The target is the flagellar protein FliS from Bacillales.

Target sequence: MAIINPYQTYQQNSVMTASPQELTLMLYSGSVKFIKIAKRAMNDKNFQEKNTNIIKAQNIILELRSTLNSDIDMSTGLEQMYEYMYSRLLEANMKNDLEALEEVETLMTDMRNTWKQAMALARKN

Starting minibinder sequence: MKTLSEWIREEFGENAPELAELIEEALESLPNAKEGLEEFDRQFKEKAGMSVAEFMLIATSLNQ

Folding the sequences together gives this model.
């Protein structure tokens, strides 16, 4: 991606100033990136890097699930989707199953894009 | 102008390990953001007529 002027945006408080919905988007985006890294590591037979990155994606899923157990009313279906993705990542890790990683990558990408749409709809104007 | 967070999200490639550290900090901050997520959900409900969770399920189900 082209960088126009990164020095104008280098303020160190960017994570501390992110809105809660932006933090959530970062988590979806990060999980997708960790899964992509794990897929490359699996193809390269770098099983330590694969394991590390699958666990990072799983930790993000656990945190997202914890927000479902809070004051945001949760549908049973969304919790089931997170549980499914966690289990598929566990299976992918245990069996080195690239197709399972690709399935979770697709689901998490869809969720990220949908979350972006929700953020755009909630904006004024 | 983009925040550093927005810039990093757009530039995050498979070889950006510093983003992993930022994501871990975000994980620690998310439980403290619950009230803000409730407000986001309220604002979304006003415009969409459904909760964010409902929207997520409907939209992702249509892609399957």
């Amino acid at each position: 991606m082209a960088i126009i002027n990164p020095y104008q945006t280098y303020q160190q408080n960017s994570v501390m100033t992110a809105s809660p919905q932006e933090l959530t988007l970062m988590l979806y985006s990060g999980s997708v990136k960790f899964i992509k890294i794990a897929k490359r590591a699996m193809n390269d037979k770098n099983f330590q890097e694969k394991n590390t990155n699958i666990i990072k994606a799983q930790n993000i899923i656990l945190e997202l699930r914890s927000t479902l157990n809070s004051d945001i009313d949760m549908s049973t279906g969304l919790e089931q989707m997170y549980e499914y993705m966690y289990s598929r990542l566990l299976e992918a890790n245990m069996k080195n199953d690239l197709e399972a990683l690709e399935e979770v990558e697709t689901l998490m990408t869809d969720m990220r894009n949908t979350w972006k749409q929700a953020m755009a709809l909630a904006r004024k104007n | 102008m983009k925040t550093l967070s927005e810039w990093i999200r757009e530039e995050f490639g498979e070889n950006a390990p510093e983003l992993a550290e930022l994501i871990e900090e975000a994980l620690e901050s998310l439980p403290n953001a619950k009230e803000g997520l409730e407000e986001f959900d309220r604002q979304f409900k006003e415009k969409a007529g459904m909760s964010v969770a409902e929207f997520m399920l409907i939209a992702t189900s249509l892609n399957q």

All structures described here, and every gain, loss or lack of change, are computational estimates rather than measurements.

The first variant introduces I23K and K34Q into the binder. Ile23, in helix 2, lies against target Gly30, while Lys34 has no stable partner. The variant ranks far lower than the starting design, which remains the reference. No reliable binding pose emerges. Placing a charge where a hydrophobic side chain meets the target helix may be costly, but this pair does not separate the two substitutions.

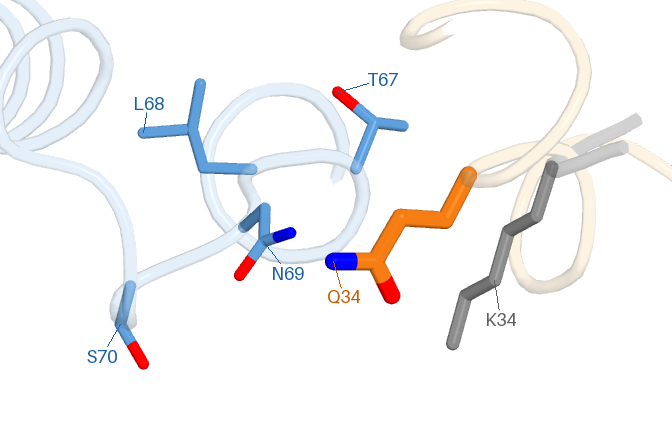
K34Q beside target Thr67, Leu68, Asn69 and Ser70, with the old side chain in gray, the new one in orange and target residues in blue. Throughout, dashed lines are the polar contacts of just the one model drawn; a bond that most other predictions lack is treated as absent in the text.

P17A and A48V alter two helix 2 residues that make no consistent contact with the target. The pair ranks higher and becomes the reference. Ala17 still has no partner, and Val48 only grazes target Leu121, but the pose shifts: binder Lys47 reaches target Lys124, and binder Phe40 leaves target Ala118. The benefit may therefore be indirect, arising from the shape or placement of the helix.

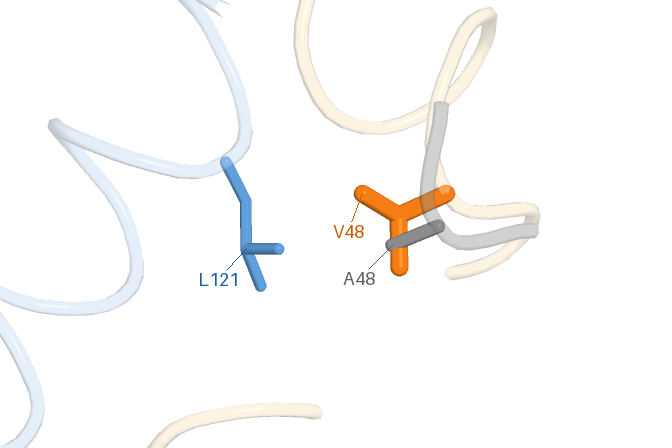
A48V next to target Leu121.

The next variant combines L30F and Q64I. Binder Leu30 sits among target Leu27, Glu63, Leu64 and Thr67, and the terminal Gln64 brushes target Leu107 and Asp110. The combination is predicted to be strongly deleterious and is discarded. The complex cannot be modelled with confidence, so there are no contacts to show which substitution is responsible.

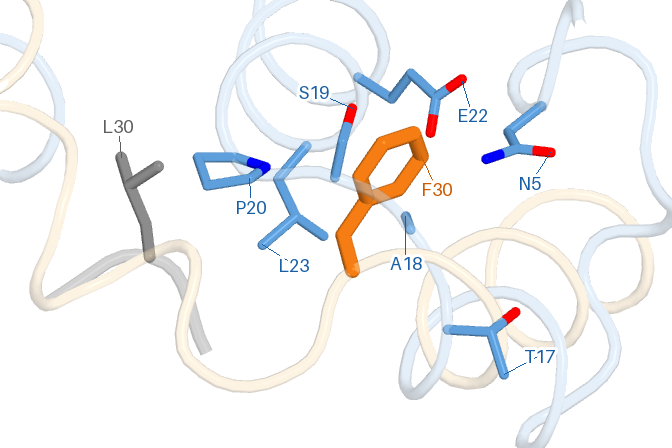
L30F superimposed on the reference pose, with target residues including Ser19, Pro20 and Leu23.

L30Y changes the same leucine, this time alongside F55Y in helix 3, where Phe55 contacts target Thr114, Gln117, Ala118 and Leu121. This variant is expected to be a stronger binder and becomes the reference. Tyr30 keeps the leucine's partners, extends to target Leu23 and Thr24, and hydrogen-bonds to Thr24 and Thr67. Tyr55 stays on its patch and hydrogen-bonds to target Gln117. Both sites mix nonpolar surface with polar side chains, which plausibly suits a ring tipped with a hydroxyl, although the share of each tyrosine is unknown.

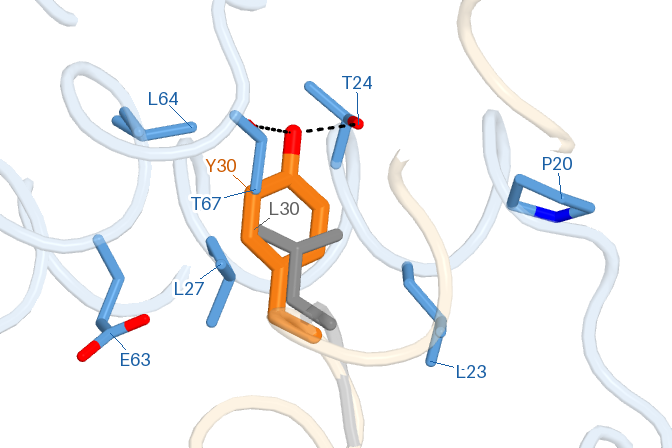
L30Y among target Leu23, Thr24, Leu27, Glu63, Leu64 and Thr67.

L22E replaces a binder leucine in marginal contact with target Gln11, Val15 and Met26, and the accompanying Y30F removes the hydroxyl bonded to target Thr24 and Thr67. The variant ranks worse, and the reference stands. In a shifted pose, Glu22 has no stable partner and Phe30 retains only target Leu23. This suggests that the hydroxyl holds the ring in its site, consistent with the earlier Phe30 variant, though both carry a second substitution.

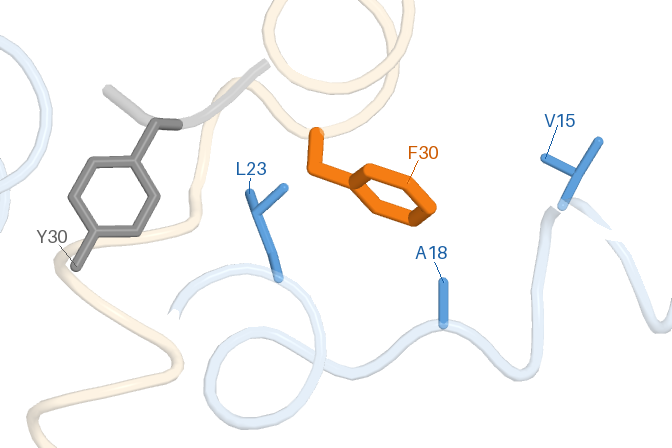
Y30F near target Val15, Ala18 and Leu23, with the previous binder superimposed on the new pose.

L19D and A53Y affect separate parts of the interface. Binder Leu19 rests against target Lys33, and Ala53 in helix 3 scarcely reaches target Met74, Ser75 and Leu78. Together the substitutions are expected to enhance affinity, and both are carried forward. Asp19 forms a salt bridge with target Lys33, while Tyr53 settles against target Leu68, Leu78 and Trp115. Charge pairing, the filling of a hydrophobic site too large for alanine, or both could account for the gain.

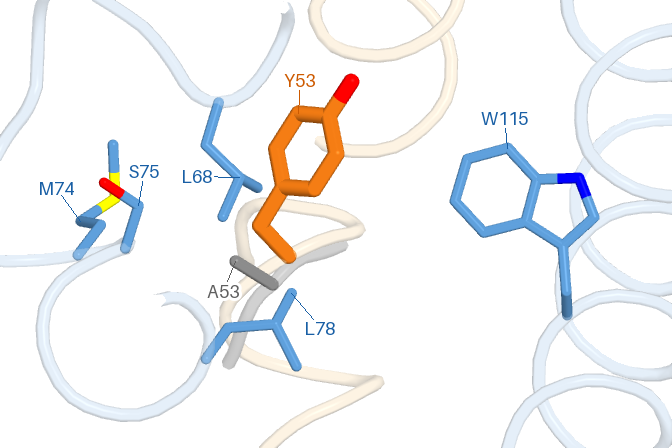
A53Y with target Leu68, Met74, Ser75, Leu78 and Trp115.

A20D places a second aspartate beside Asp19, replacing an alanine that touches target Phe34. It ranks higher and gives the new reference. Asp20 forms a salt bridge with target Lys33, which also hydrogen-bonds to the backbone of binder Ala16, and binder Leu4 gains contact with target Arg40 and Glu49. These gains appear to outweigh the loss of a salt bridge from binder Glu24 to target Lys56 and of contact between binder Met56 and target Leu78.

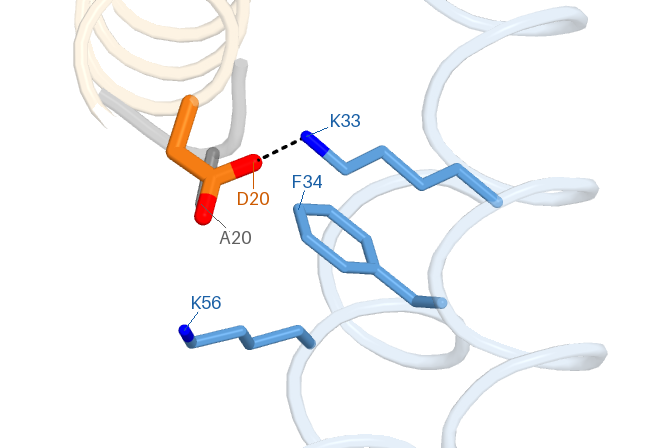
A20D with target Lys33, Phe34 and Lys56.

A33I enlarges a helix 2 alanine that faces target Pro20. The variant ranks much worse and is not retained. Ile33 touches both Pro20 and Leu23 of the target, but the binder's N-terminal region loosens: Lys2 loses its backbone hydrogen bond to target Arg40, and Leu4 leaves target Arg40 and Glu49. The branched side chain may act as a wedge, adding local contact at the expense of the fit farther away.

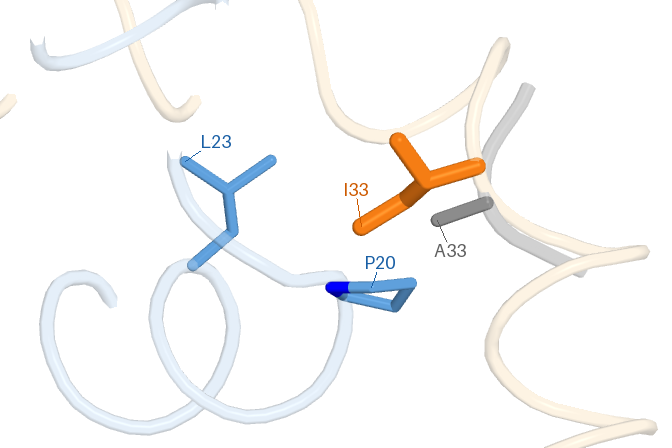
A33I beside target Pro20 and Leu23.

In F44R, arginine replaces a binder phenylalanine that covers target Ala118 and Leu121. The substitution is expected to reduce affinity sharply, so Phe44 stays. The variant has no dependable pose. A likely reason is that these two nonpolar target side chains offer nothing to compensate for partly burying a charge.

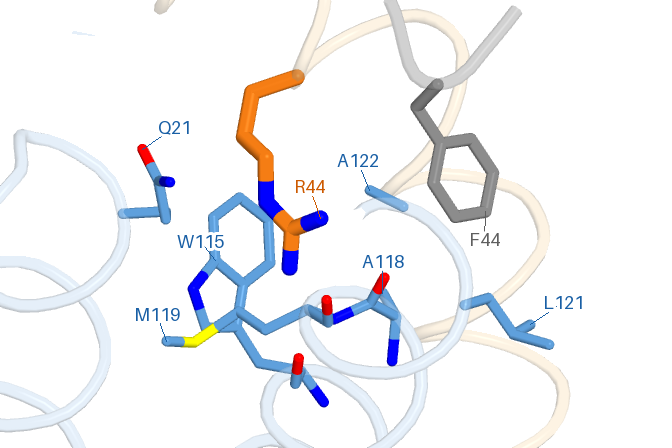
F44R superimposed on the reference pose, with target residues including Ala118, Leu121 and Ala122.

L37F puts an aromatic ring in place of binder Leu37, another neighbour of target Pro20. It ranks far lower, leaving the reference unchanged. Phe37 keeps that contact and adds target Thr67, yet binder Lys2 and Leu4 lose their hold on the target, as they do with A33I. The surface around target Pro20 may be unable to accommodate a larger side chain without displacing the binder.

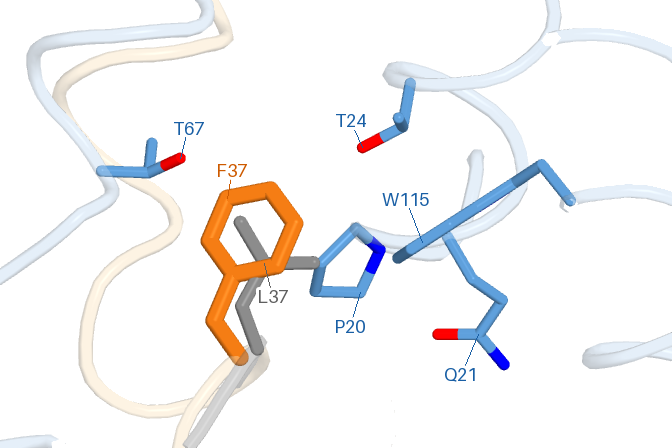
L37F with target Pro20, Gln21, Thr24, Thr67 and Trp115.

I23Y is paired with T60A. Binder Ile23 now contacts target Gly30 and Phe34, and Thr60 contacts target Met81. The result is expected to be a weaker binder and is set aside. Tyr23 spreads further, onto target Met26, Ser29 and Lys33, and Ala60 still meets target Met81, but the hydrogen bond from binder Lys2 to target Arg40 disappears. Either extra bulk at position 23 or reduced surface at position 60 could be responsible, and the contacts do not settle which.

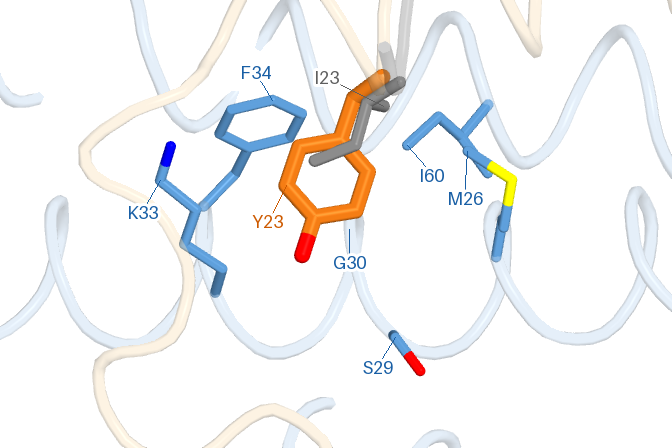
I23Y with target Met26, Ser29, Gly30, Lys33 and Phe34.

K47H changes a helix 2 lysine that leans on target Ala122 and hydrogen-bonds to the target backbone at Ala122 and Lys124. The substitution is predicted to be neutral, and the reference keeps lysine. His47 trades those interactions for contact with the target's terminal Asn125. Hydrogen bonds near a chain end, where water probably competes for them, may contribute little.

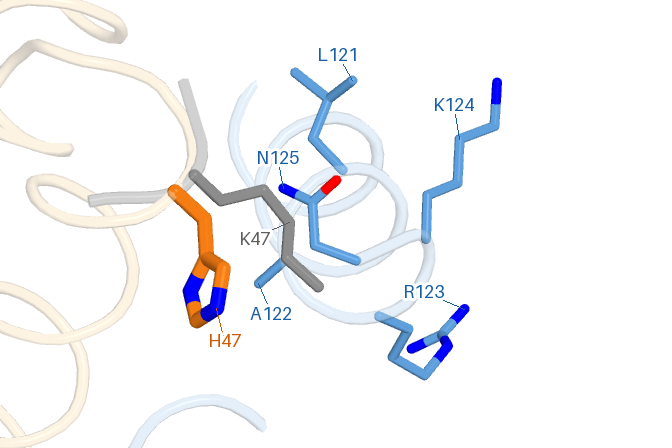
K47H alongside the target segment from Leu121 to Asn125.

F44P returns to the binder ring that lies over target Ala118 and Leu121. This variant ranks far worse and is dropped. No trustworthy pose is obtained. Proline removes the aromatic surface and, lacking a backbone amide hydrogen, may also distort helix 2. Taken with F44R, the result suggests that this patch depends on a large hydrophobic partner.

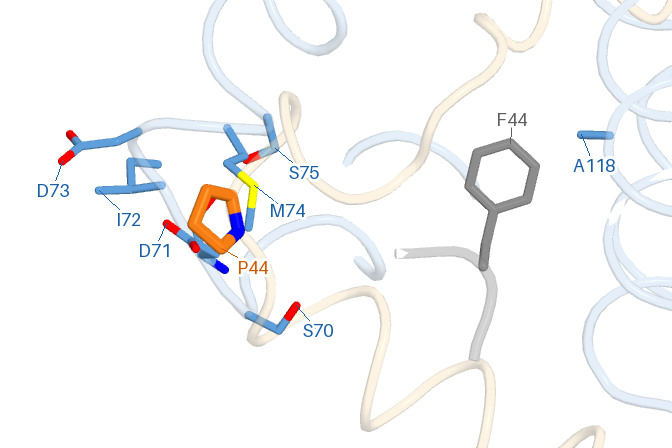
F44P superimposed on the reference pose, with target Ser70 to Ser75 and Ala118.

E18I and M56Y come next. Binder Glu18 lightly contacts target Tyr7 and Gln11, whereas Met56 nestles among target Tyr28, Met111, Thr114 and Trp115. The pair is expected to reduce affinity greatly, and neither substitution is kept. Tyr56 adds target Leu78 and hydrogen-bonds to Tyr28 and the Met111 backbone, and the Ile18 backbone bonds to target Lys33. However, the contacts of binder Lys2 and Leu4 are lost. A rigid ring may fit this pocket less readily than flexible methionine, though E18I could also contribute.

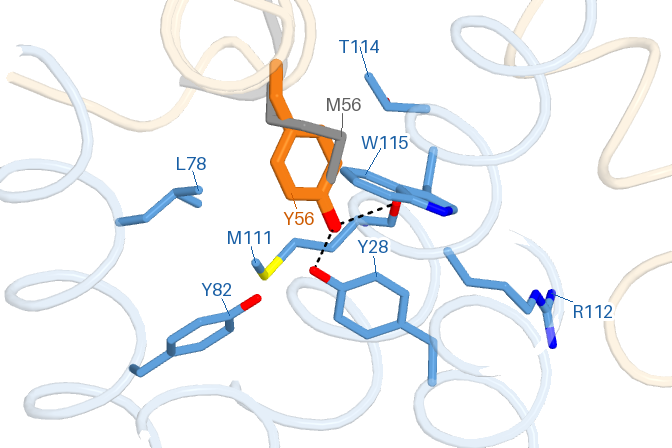
M56Y among target Tyr28, Leu78, Met111, Thr114 and Trp115.

M56F alone replaces the same methionine in the pocket formed by target Tyr28, Met111, Thr114 and Trp115. It ranks lower, so Met56 remains. Phe56 keeps these partners and adds target Leu78, while binder Lys2, Leu4 and Trp7 lose contacts with target Arg40, Glu49 and Ile37, respectively. This single substitution supports the inference that an aromatic ring at position 56 disturbs the seating of the binder's N-terminal region.

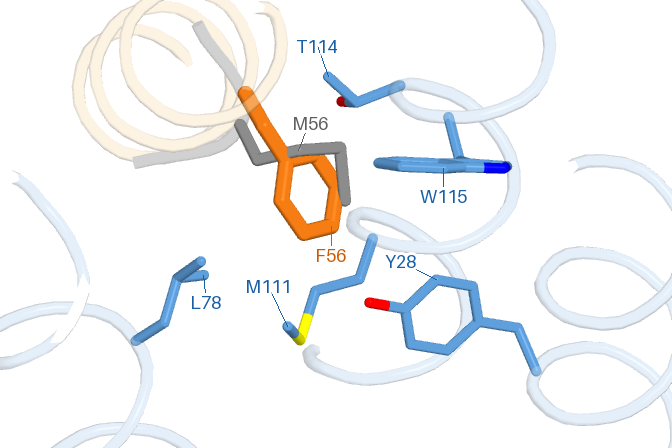
M56F among target Tyr28, Leu78, Met111, Thr114 and Trp115.

E11K reverses the charge of a helix 1 residue with no stable target partner, and L37G, in the same variant, removes a side chain that meets target Pro20. The combination is predicted to be highly deleterious and is rejected. Lys11 finds no partner, Gly37 hardly reaches target Pro20, and binder Lys2 and Leu4 again disengage, although binder Phe12 gains target Tyr10. Glycine probably costs both packing and helix stability, but an effect of the charge reversal cannot be excluded.

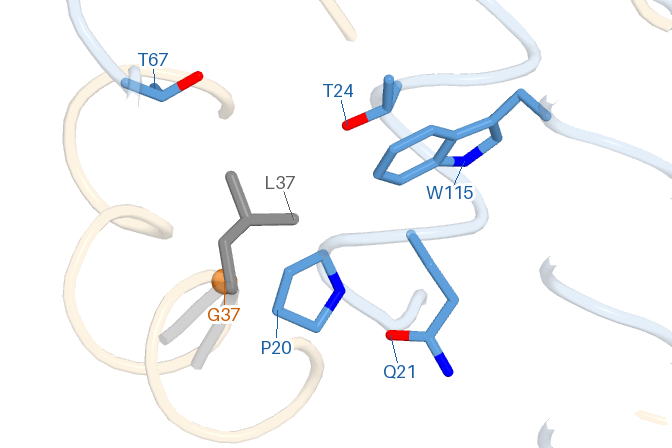
L37G with target Pro20, Gln21, Thr24, Thr67 and Trp115.

E38N and F40Y both fall in helix 2. Glu38 has no persistent contact, while Phe40 sits against target Gln21, Trp115, Met119 and Ala122. The variant ranks worse and is not adopted. Asn38 skims target Asn69 and Ile72, and Tyr40 keeps only target Gln21. Binder Trp7 and Phe12 also lose target Ile37. The added hydroxyl may be poorly tolerated in this largely nonpolar site, unlike the threonine-flanked site of binder Tyr30, although its effect is not isolated.

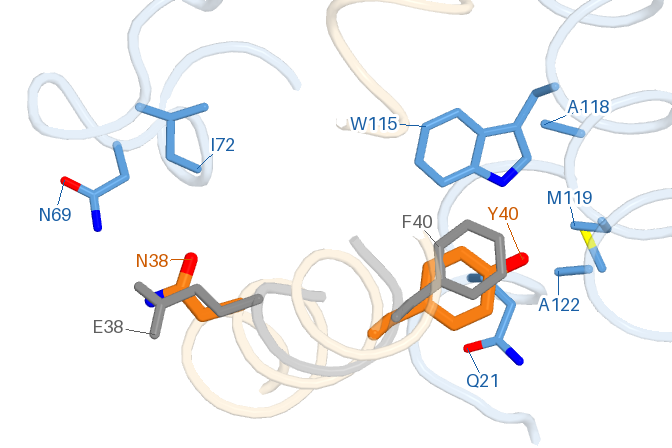
F40Y and E38N with target Gln21, Asn69, Ile72, Trp115, Met119 and Ala122.

K34Q is made on its own in the current reference, where binder Lys34 touches target Thr67. The variant ranks about the same, and lysine is retained. Gln34 preserves the contact, and binder Met56 gains target Leu78, so the positive charge seems dispensable. This points to I23K as the likelier cause of the first variant's large drop, though the two backgrounds differ.

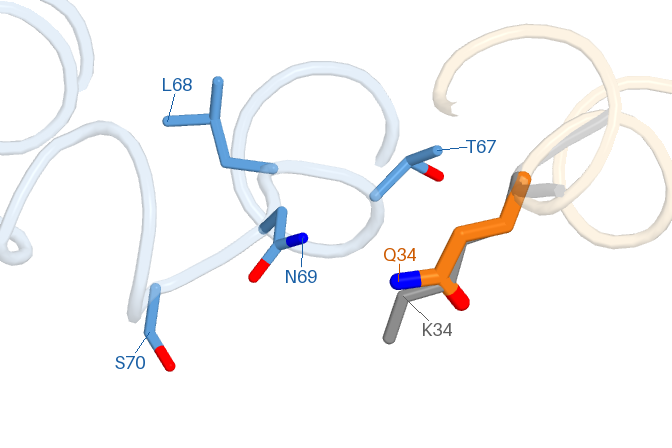
K34Q beside target Thr67, Leu68, Asn69 and Ser70.

The best design overall is the reference established by A20D, which also carries P17A, L19D, L30Y, A48V, A53Y and F55Y. It ranks far higher than the starting design, and its interface is predicted with confidence.

Final sequence: MKTLSEWIREEFGENAAEDDELIEEALESYPNAKEGLEEFDRQFKEKVGMSVYEYMLIATSLNQ

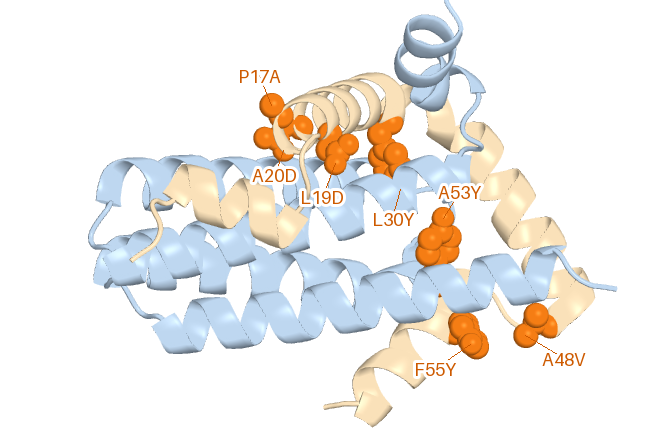
The final complex, with the target in pale blue, the binder in pale orange and the side chains that differ from the start as orange spheres.

Against FliS, the predictions favor a closely fitted hydrophobic interface with polar groups placed where the target can pair with them. Binder Phe40, Phe44, Val52 and the flexible Met56 cover the target helix from Met111 to Ala122. Tyrosine is favored at binder position 30, where its ring meets target leucines and its hydroxyl reaches Thr24. Binder Tyr53, against target Leu68, Leu78 and Trp115, and Tyr55, against target Thr114, Ala118 and Leu121, also belong to higher-ranking variants, though each tyrosine arrives with another substitution. The clearest individual gain is an aspartate at binder position 20, opposite target Lys33. Binder positions 34 and 47 tolerate the polar replacements tried.

The predictions disfavor arginine or proline at binder position 44, aromatic rings at 37 and 56, and a bulky replacement for Ala33. Paired substitutions further suggest keeping isoleucine at 23 and avoiding phenylalanine at 30, glycine at 37 and tyrosine at 40. Larger side chains repeatedly gain local contacts yet rank lower while the binder's N-terminal region loses its own, so the favored residues are those that fill their sites and leave that region seated against target Ile37, Arg40 and Glu49.